A nanobody against the strands and loops of a T9SS sorting domain

A phenylalanine lies on one strand of the surface examined here, its aromatic ring sharing the site with a tyrosine, a greasy loop and several polar and charged side chains. The target is a T9SS type A sorting domain-containing protein from an Ignavibacteria bacterium, and the sequence may represent just one of its domains. The binder is a nanobody (VHH) of 125 residues.

Target sequence: MRYDLPQDNFVTIRVYDILGKEVVTLVNENKEAGRYLVSFNAANFSSGIYFYTIQAGEYEHTRRMTMLK

Starting nanobody: EVQLVESGGGLVQPGGSLRLSCAASGFTIDDRNIAWFRQAPGKEREGVSGIITIIGRPYYADSVKGRFTISSDNAKNTVYLQMNSLRPEDTAVYYCARKRRVFNRSLDVEAVRYWGKGTLVTVSS

Computed backbone of the complex, before any changes:
């Protein structure tokens, strides 16, 4: 999973299942502006549809992701 | 500019029904958490209902379960609150709200990022 951070900010990235339950927090820290790659370790999670949120200051973005296998 | 504009408030008798609308602008509602809060005179603002639009999941305060139904129409960028079996204690200014987090079902005022202007609902004989 890739994201661009246009300016330094506190970044939170969380993953949710289709019931809206948080299953993991991937990022919860201050980060400098830049491009990032964040890994989601699927070994402990079922196949299916998940959602992730990226929060940074006033910015919030949510996307669907599909876990295969 | 984010805006939430409520409509549909009015005077209704006990046992009656009313449908509130919340028209959103400045963002699309299809991946948000939109909620209704209310504030009766002399009381704190309290959460009523919300909907996590990306999964289509409504949630309700215990006091309104079975009587109120929240829904969304993404094509119209609008959230609705159908209020049935209204009681005098439902009298309040009703506020539409966009919550800070998409996946949060709390009905605390601290969870709100943007507020609407409110629409008055009066339930009286």
């Amino acid at each position: 999973m890739r994201y661009d951070l246009p300016q330094d900010n506190f970044v939170t990235i969380r993953v949710y299942d289709i019931l809206g339950k948080e299953v993991v927090t991937l990022v919860n820290e201050n980060k400098e502006a830049g491009r990032y790659l964040v890994s989601f370790n699927a070994a402990n999670f079922s196949s299916g549809i998940y959602f992730y949120t990226i929060q940074a200051g006033e910015y919030e973005h949510t996307r669907r992701m599909t876990m295969l296998k | 500019e984010v805006q939430l504009v409520e409509s549909g408030g009015g005077l209704v008798q006990p046992g009656g029904s009313l449908r509130l609308s919340c028209a959103a602008s400045g963002f699309t509602i299809d991946d948000r958490n939109i909620a209704w809060f209310r504030q009766a005179p002399g009381k704190e603002r309290e959460g009523v209902s919300g909907i996590i639009t990306i999964i289509g999941r409504p949630y309700y305060a215990d006091s309104v379960k079975g009587r109120f139904t929240i829904s969304s129409d993404n094509a119209k960028n609008t959230v609705y609150l159908q209020m049935n079996s209204l009681r005098p204690e439902d009298t309040a200014v009703y506020y539409c709200a966009r919550k800070r987090r998409v996946f949060n079902r709390s009905l605390d005022v601290e969870a709100v990022r943007y507020w609407g202007k409110g629409t008055l609902v009066t339930v009286s004989s």

All structures and binding effects described here are computed, and none has been measured. Numbering runs sequentially along each chain and follows no antibody scheme. Every replacement is made in the nanobody, and each mutant is built from and compared with the working design, the best sequence up to that point. Initially this is the starting nanobody, which has no reliably modelled position on the target.

The first mutant combines R32Y in CDR1 with R101Y and R105P in CDR3, and is predicted to bind more weakly. Three positive side chains give way to two aromatic rings and a proline, which restricts the loop backbone. Neither sequence docks convincingly, so contacts cannot explain the difference, and the starting design stays.

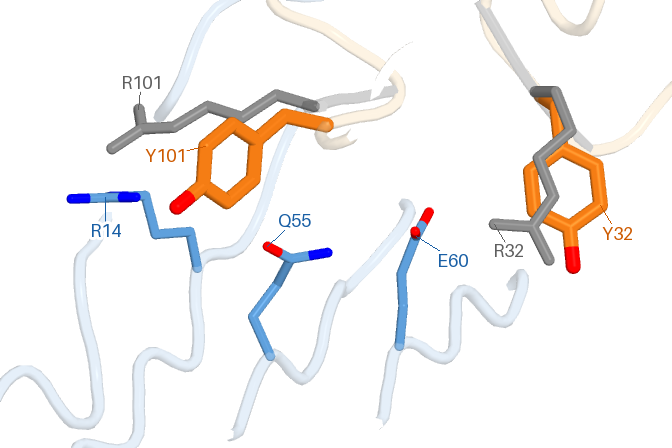
R101Y and R32Y near target Arg14, Gln55 and Glu60, with old side chains in gray, new ones in orange and target residues in blue. Here and below, any dashes link polar atoms that lie close in one sampled model; the text follows the consensus of the predictions, so the two can differ.

With R105F alone, the nanobody is predicted to bind more tightly. A defined complex now emerges, in which the new CDR3 phenylalanine grazes target Leu19 and Gly20. An uncharged ring plausibly suits this nonpolar loop better than arginine does, although so light a contact may not be the whole explanation. The mutant becomes the working design.

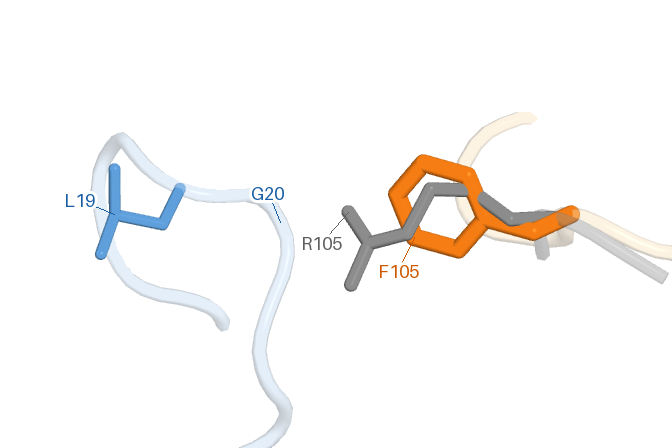
R105F beside target Leu19 and Gly20.

V102D, also in CDR3, gives a mutant predicted to bind much more weakly. The valine forms a backbone hydrogen bond with target Glu60, whereas the aspartate version has no dependable placement. Bringing one carboxylate close to another could be costly in this sequence, but without a trustworthy complex that remains conjecture. Valine is kept.

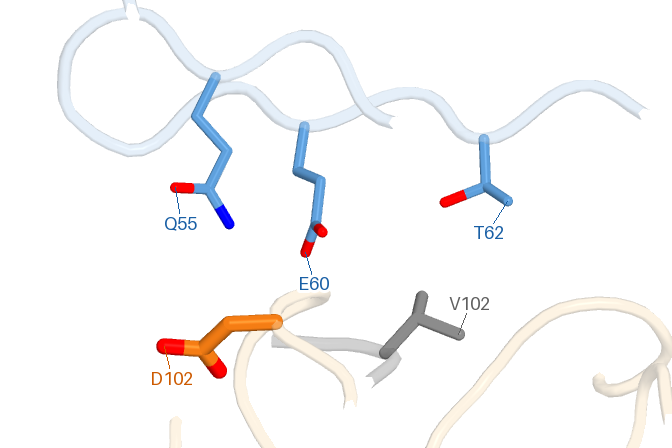
V102D, overlaid on the earlier design's pose, near target Gln55, Glu60 and Thr62.

The next mutant joins V102D to D31T in CDR1 and R57I in CDR2, and weaker binding is predicted. In the working design, binder Asp31 brushes target Thr62 and binder Arg57 brushes target Leu19. The mutant cannot be positioned with confidence, leaving the part played by each replacement unknown, and it is set aside.

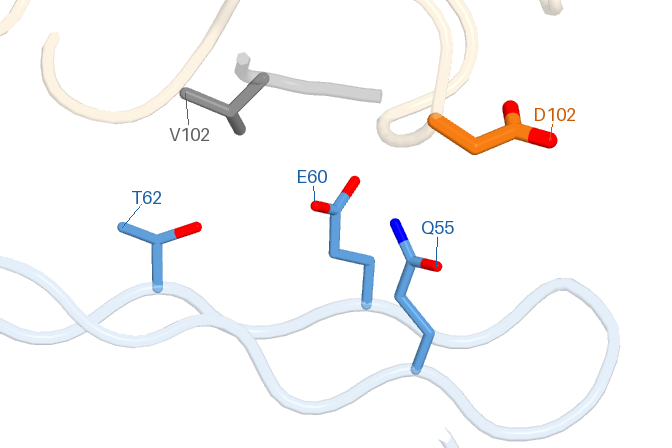
V102D in this triple mutant, overlaid on the earlier pose, with target Gln55, Glu60 and Thr62.

Together, R101F, V102I and F103T are predicted to make the nanobody bind much more weakly. They rewrite a stretch of CDR3 in which Arg101 rests against target Gln55 and Phe103 lies across target Tyr16, Gly20 and Phe51. No settled complex remains. A small threonine could hardly cover the same aromatic surface, though either of the other changes may share the blame.

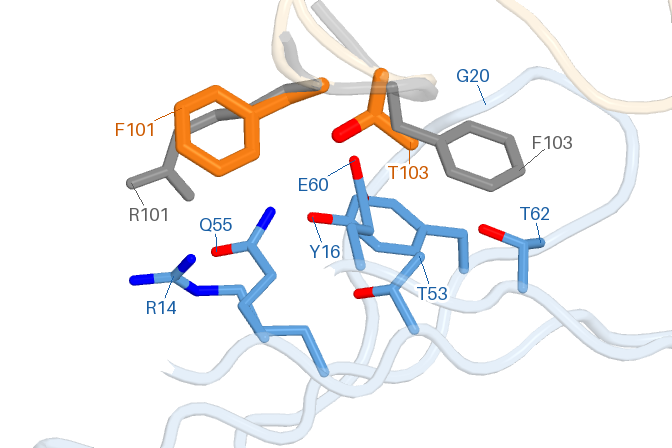
F103T and R101F, overlaid on the earlier pose, among target residues including Arg14, Tyr16, Gly20 and Gln55.

When D31T and V102D are combined with T53V in CDR2, the mutant is predicted to bind much more tightly. Binder Asp102 keeps the backbone hydrogen bond to target Glu60, nestles against Glu60 and Thr62, and adds a hydrogen bond to Thr62. Binder Arg32 also gains a hydrogen bond to the Glu60 backbone. These interactions apparently outweigh the closeness of the two acids.

Binder Thr31 only skims target Thr62, as aspartate did, and binder position 53 makes no consistent contact before or after. Since V102D fared poorly both alone and with D31T and R57I, its effect evidently depends on the surrounding sequence. Val53 might help by shaping the loops, but no mutant isolates it. All three replacements enter the working design.

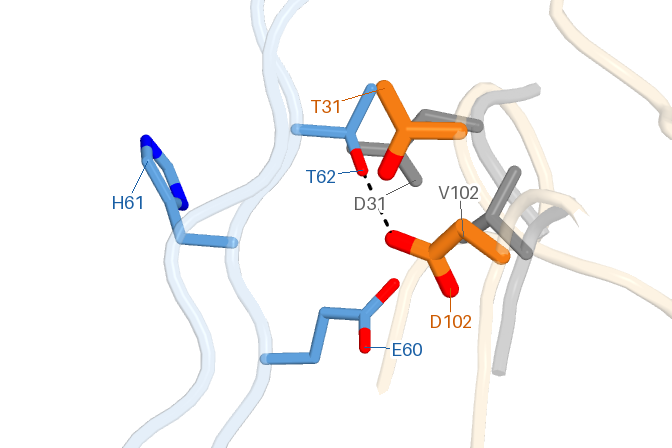
V102D and D31T beside target Glu60, His61 and Thr62.

Adding R57I and N104D yields a mutant predicted to bind more tightly. Binder Arg57, which by now donates a hydrogen bond to the backbone of target Leu19, gives way to an isoleucine that leans on that leucine, a natural pairing of aliphatic side chains. Binder Arg101 also gains close contact with target Gln55. Position 104 in CDR3 has no lasting contact as either residue. The gain cannot be divided between the replacements, and both are carried forward.

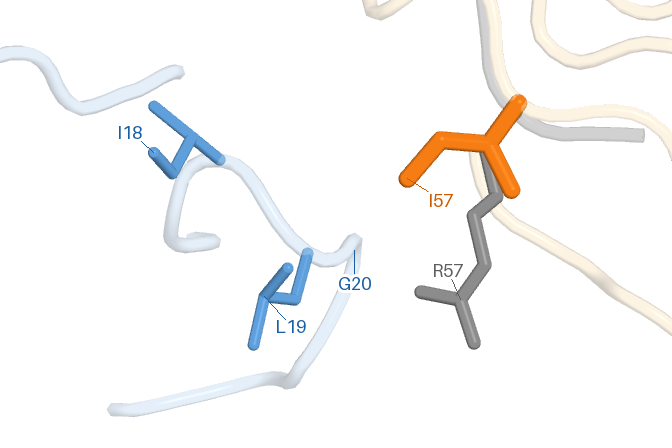
R57I next to target Ile18, Leu19 and Gly20.

The CDR3 pair F105L and R113D is predicted to bind much more weakly. Binder Phe105 covers target Gly20, and Arg113 lies against target Glu58 in a salt bridge; neither new residue keeps a steady contact. Binder Arg32 loses its hydrogen bond as well. Aspartate offers Glu58 a like charge, and leucine lacks a flat face to lay over glycine, so both changes may contribute. Neither is retained.

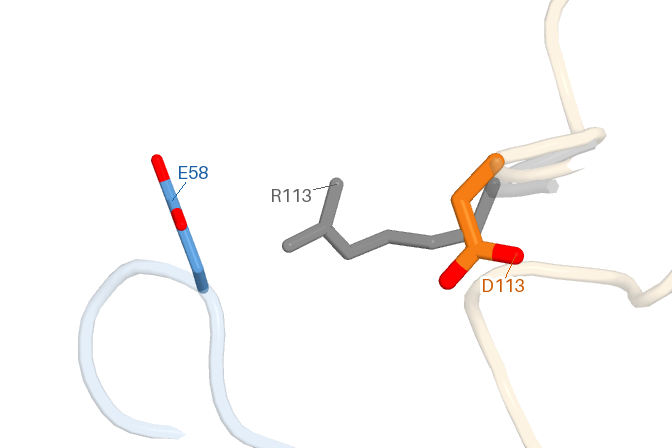
R113D opposite target Glu58.

For I57T, R101S and F105L together, the prediction is again much weaker binding. Each shrinks a contacting side chain: binder Ile57 on target Leu19, Phe105 on target Gly20, and Arg101, which lies along target Gln55 and hydrogen-bonds to it. Serine is probably too short to do the arginine's job. The mutant's placement is uncertain, however, and the three losses cannot be separated.

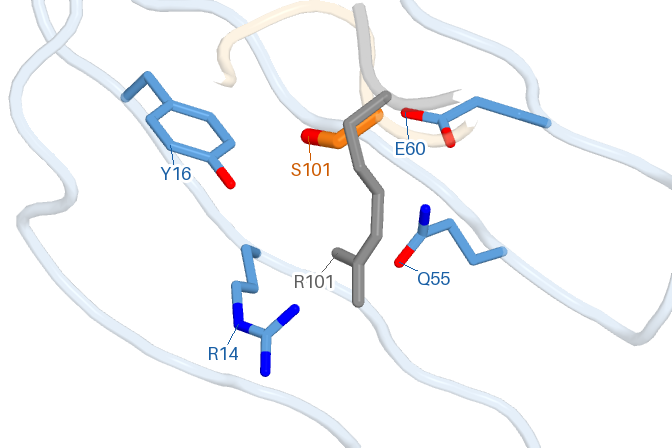
R101S near target Arg14, Tyr16, Gln55 and Glu60.

A mutant carrying I54L, R101K and D102V is predicted to bind much more weakly. Leu54 in CDR2 still meets target Phe51, as isoleucine does. Binder Lys101 stays near the like charge of target Arg14 but loses the interactions with Gln55, while Val102 only grazes target Glu60 and Thr62. Binder Arg32 exchanges its hydrogen bond to the Glu60 backbone for a salt bridge, and Arg113 sits less snugly against target Glu58. The losses point toward the CDR3 replacements, without distinguishing between them.

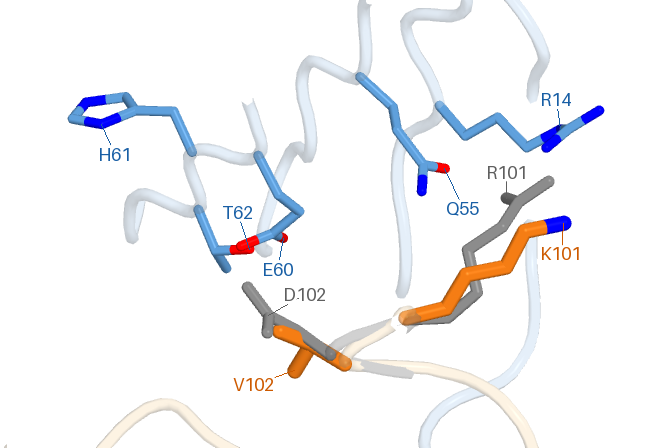
D102V and R101K with target Arg14, Gln55, Glu60, His61 and Thr62.

Combining I55F in CDR2 with F103L produces a nanobody expected to bind much more weakly. In the working design, binder Ile55 fits against target Ile18 and Phe51, while Phe103 spans target Tyr16, Gly20, Phe51 and Thr53. The mutant has no credible docking arrangement. Both positions remain hydrophobic, which suggests that shape matters on this patch as well as greasiness.

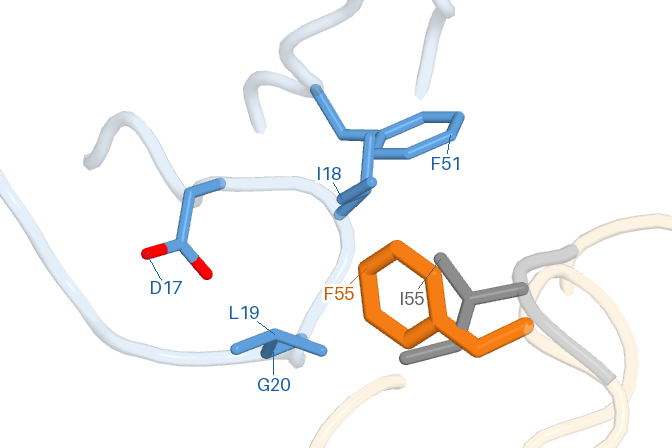
I55F beside target Ile18, Phe51 and neighbouring loop residues.

R101Q by itself is predicted to leave the nanobody binding much more weakly. Glutamine removes the positive charge near target Arg14 and can still form hydrogen bonds, yet the complex becomes ill-defined. This single replacement shows that Arg101 matters to the prediction. Its length and guanidinium group probably earn more at target Gln55 than the nearby like charge costs, a reading consistent with lysine's failure to keep that contact.

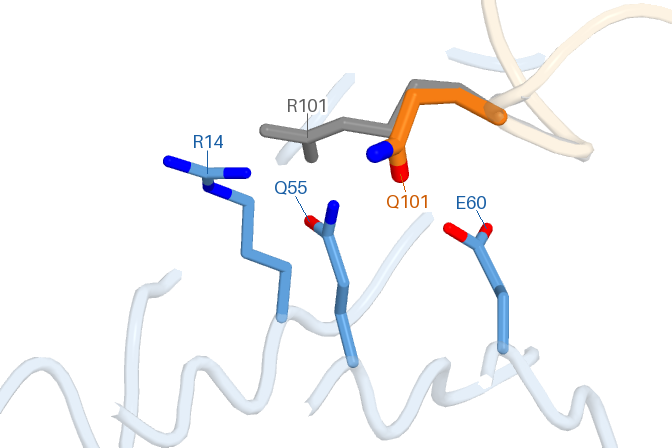
R101Q, overlaid on the earlier pose, near target Arg14, Gln55 and Glu60.

With T31L, I55N and F103L, the mutant is predicted to bind much more weakly. Binder Thr31 has only a glancing contact with target Thr62 to lose. The other changes put a polar amide where isoleucine meets target Ile18 and Phe51, and remove the ring that lies against target Tyr16. Disruption of this hydrophobic cluster is a reasonable inference, although no reliable complex is available to confirm it.

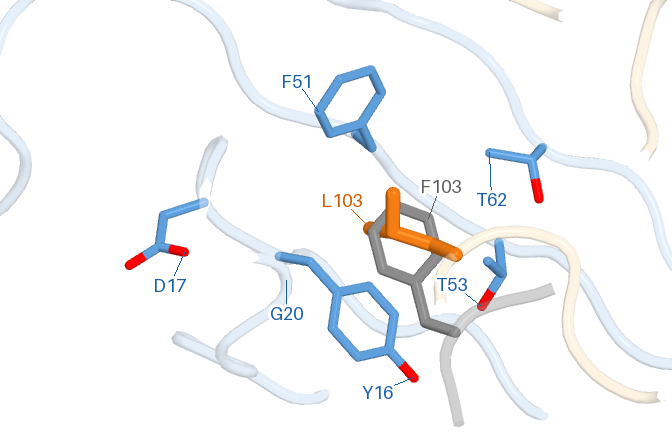
F103L among target residues including Tyr16, Gly20, Phe51 and Thr53.

Much weaker binding is likewise computed for T31S, R101G and F105W. Glycine removes the entire side chain that engages target Gln55 and makes CDR3 more flexible, while tryptophan enlarges the ring over target Gly20. The binding geometry is left unresolved. Given the result for R101Q, losing the arginine could be sufficient, so little can be concluded about the serine or tryptophan.

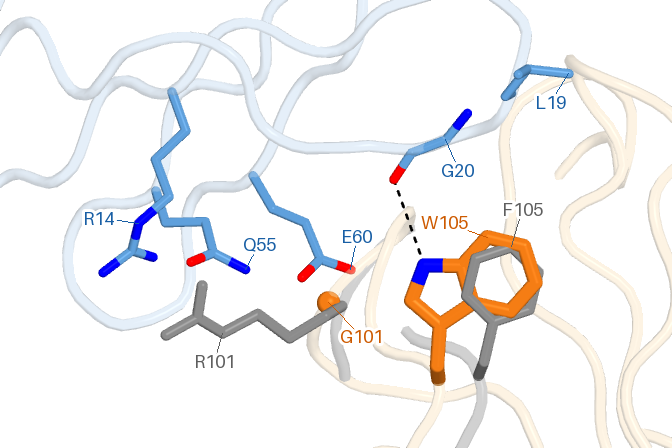
R101G and F105W with target Arg14, Leu19, Gly20, Gln55 and Glu60.

The double replacement I55V and D102R is predicted to bind much more weakly. Valine shortens the side chain touching target Ile18 and Phe51. Arginine might seem a better partner for target Glu60 than aspartate is, but it is far longer and cannot accept a side-chain hydrogen bond from target Thr62. No convincing complex forms in the model, and either change could be responsible.

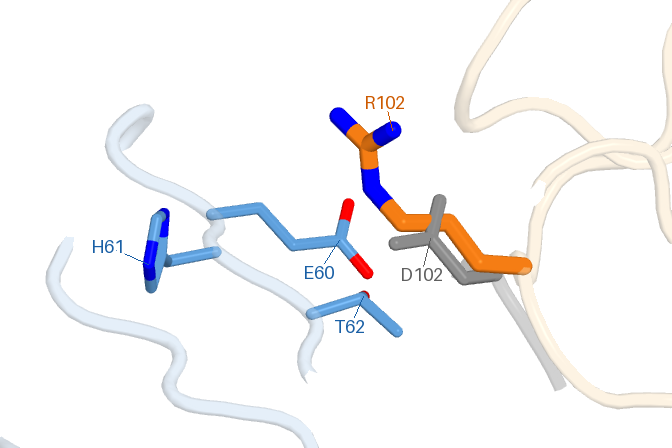
D102R facing target Glu60, His61 and Thr62.

Restoring the original valine with D102V alone gives a mutant predicted to bind much more weakly. The hydrogen bonds from this position to target Glu60 and Thr62 disappear, leaving a faint touch. Binder Arg32 trades its backbone hydrogen bond for a salt bridge to Glu60, and Arg101 and Arg113 loosen against target Gln55 and Glu58, respectively. Asp102 thus appears to hold the neighbouring contacts in register in this background, even though introducing it alone was unfavorable earlier. It stays.

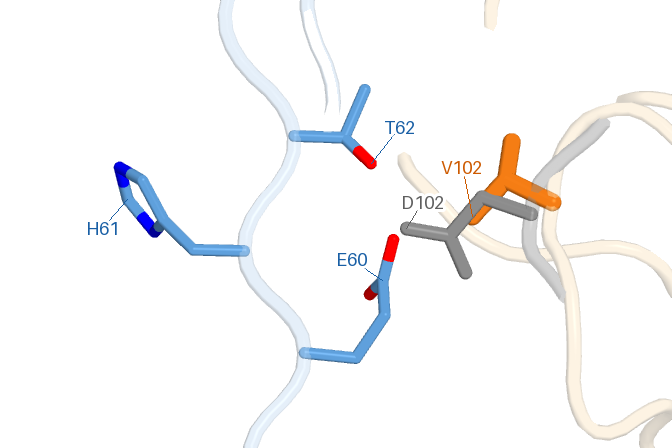
D102V beside target Glu60, His61 and Thr62.

I54F, R100L and F105I together are expected to make the nanobody bind much more weakly. A bulky ring replaces the isoleucine against target Phe51, CDR3 loses an arginine that lightly touches target Glu60, and a branched side chain replaces the ring over target Gly20. Crowding, lost charge or poorer fit could each contribute, but the mutant's position is too uncertain to tell.

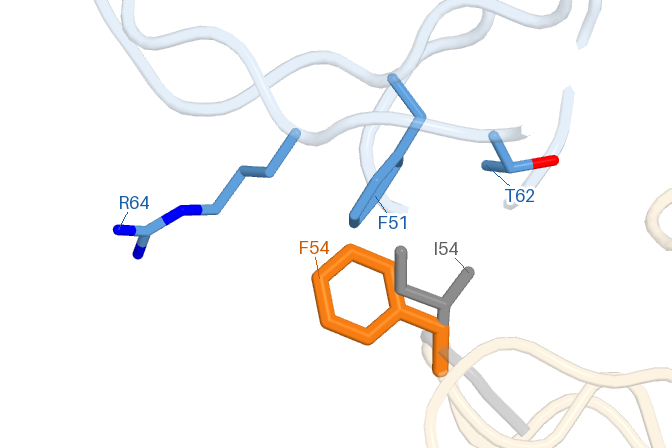
I54F near target Phe51, Thr62 and Arg64.

The I57W mutant is predicted to bind more weakly. Tryptophan rests against target Leu19 just as isoleucine does, so the contacts do not explain the decline. The larger ring evidently brings no advantage at this loop, and isoleucine is kept.

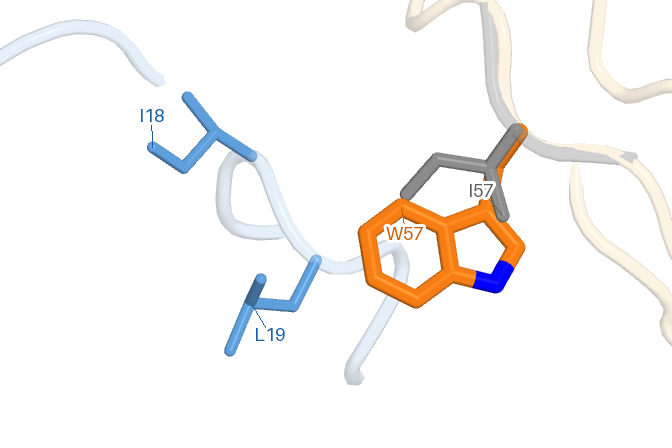
I57W next to target Ile18 and Leu19.

The best design overall is therefore the working design reached with R57I and N104D. It differs from the start by D31T, T53V, R57I, V102D, N104D and R105F, has a confidently modelled interface, and is predicted to bind much more tightly than the starting nanobody.

Final nanobody: EVQLVESGGGLVQPGGSLRLSCAASGFTIDTRNIAWFRQAPGKEREGVSGIIVIIGIPYYADSVKGRFTISSDNAKNTVYLQMNSLRPEDTAVYYCARKRRDFDFSLDVEAVRYWGKGTLVTVSS

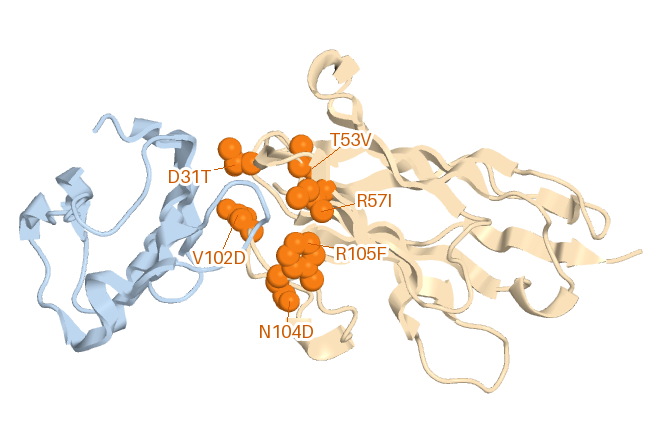
The whole final complex, with the target in pale blue, the nanobody in pale orange and side chains that differ from the start as orange spheres.

The predictions favor a binder that covers the target's nonpolar patch with closely fitted hydrophobic side chains. Binder Phe103 spreads over target Tyr16, Gly20, Phe51 and Thr53, and Phe105 adds a ring at Gly20. From CDR2, Ile54 and Ile55 meet target Phe51, Ile55 also reaches Ile18, and Ile57 rests on Leu19. Changes to these residues were mostly tested in combination, so the evidence is firmer for the group than for each member.

On the polar side, the predictions favor arginine at binder position 101 for target Gln55, and aspartate at 102 for target Glu60 and Thr62, the latter in a background containing Thr31 and Val53. Binder Arg32 hydrogen-bonds to the Glu60 backbone, and Arg113 supplies a positive partner for target Glu58. They disfavor shortening Arg101, placing an acid opposite Glu58, removing the CDR3 rings, or enlarging the CDR2 isoleucines. Above all, they caution against removing a residue merely because it sits near a like charge, since both Arg101 and Asp102 do, and replacing either alone sharply weakens predicted binding.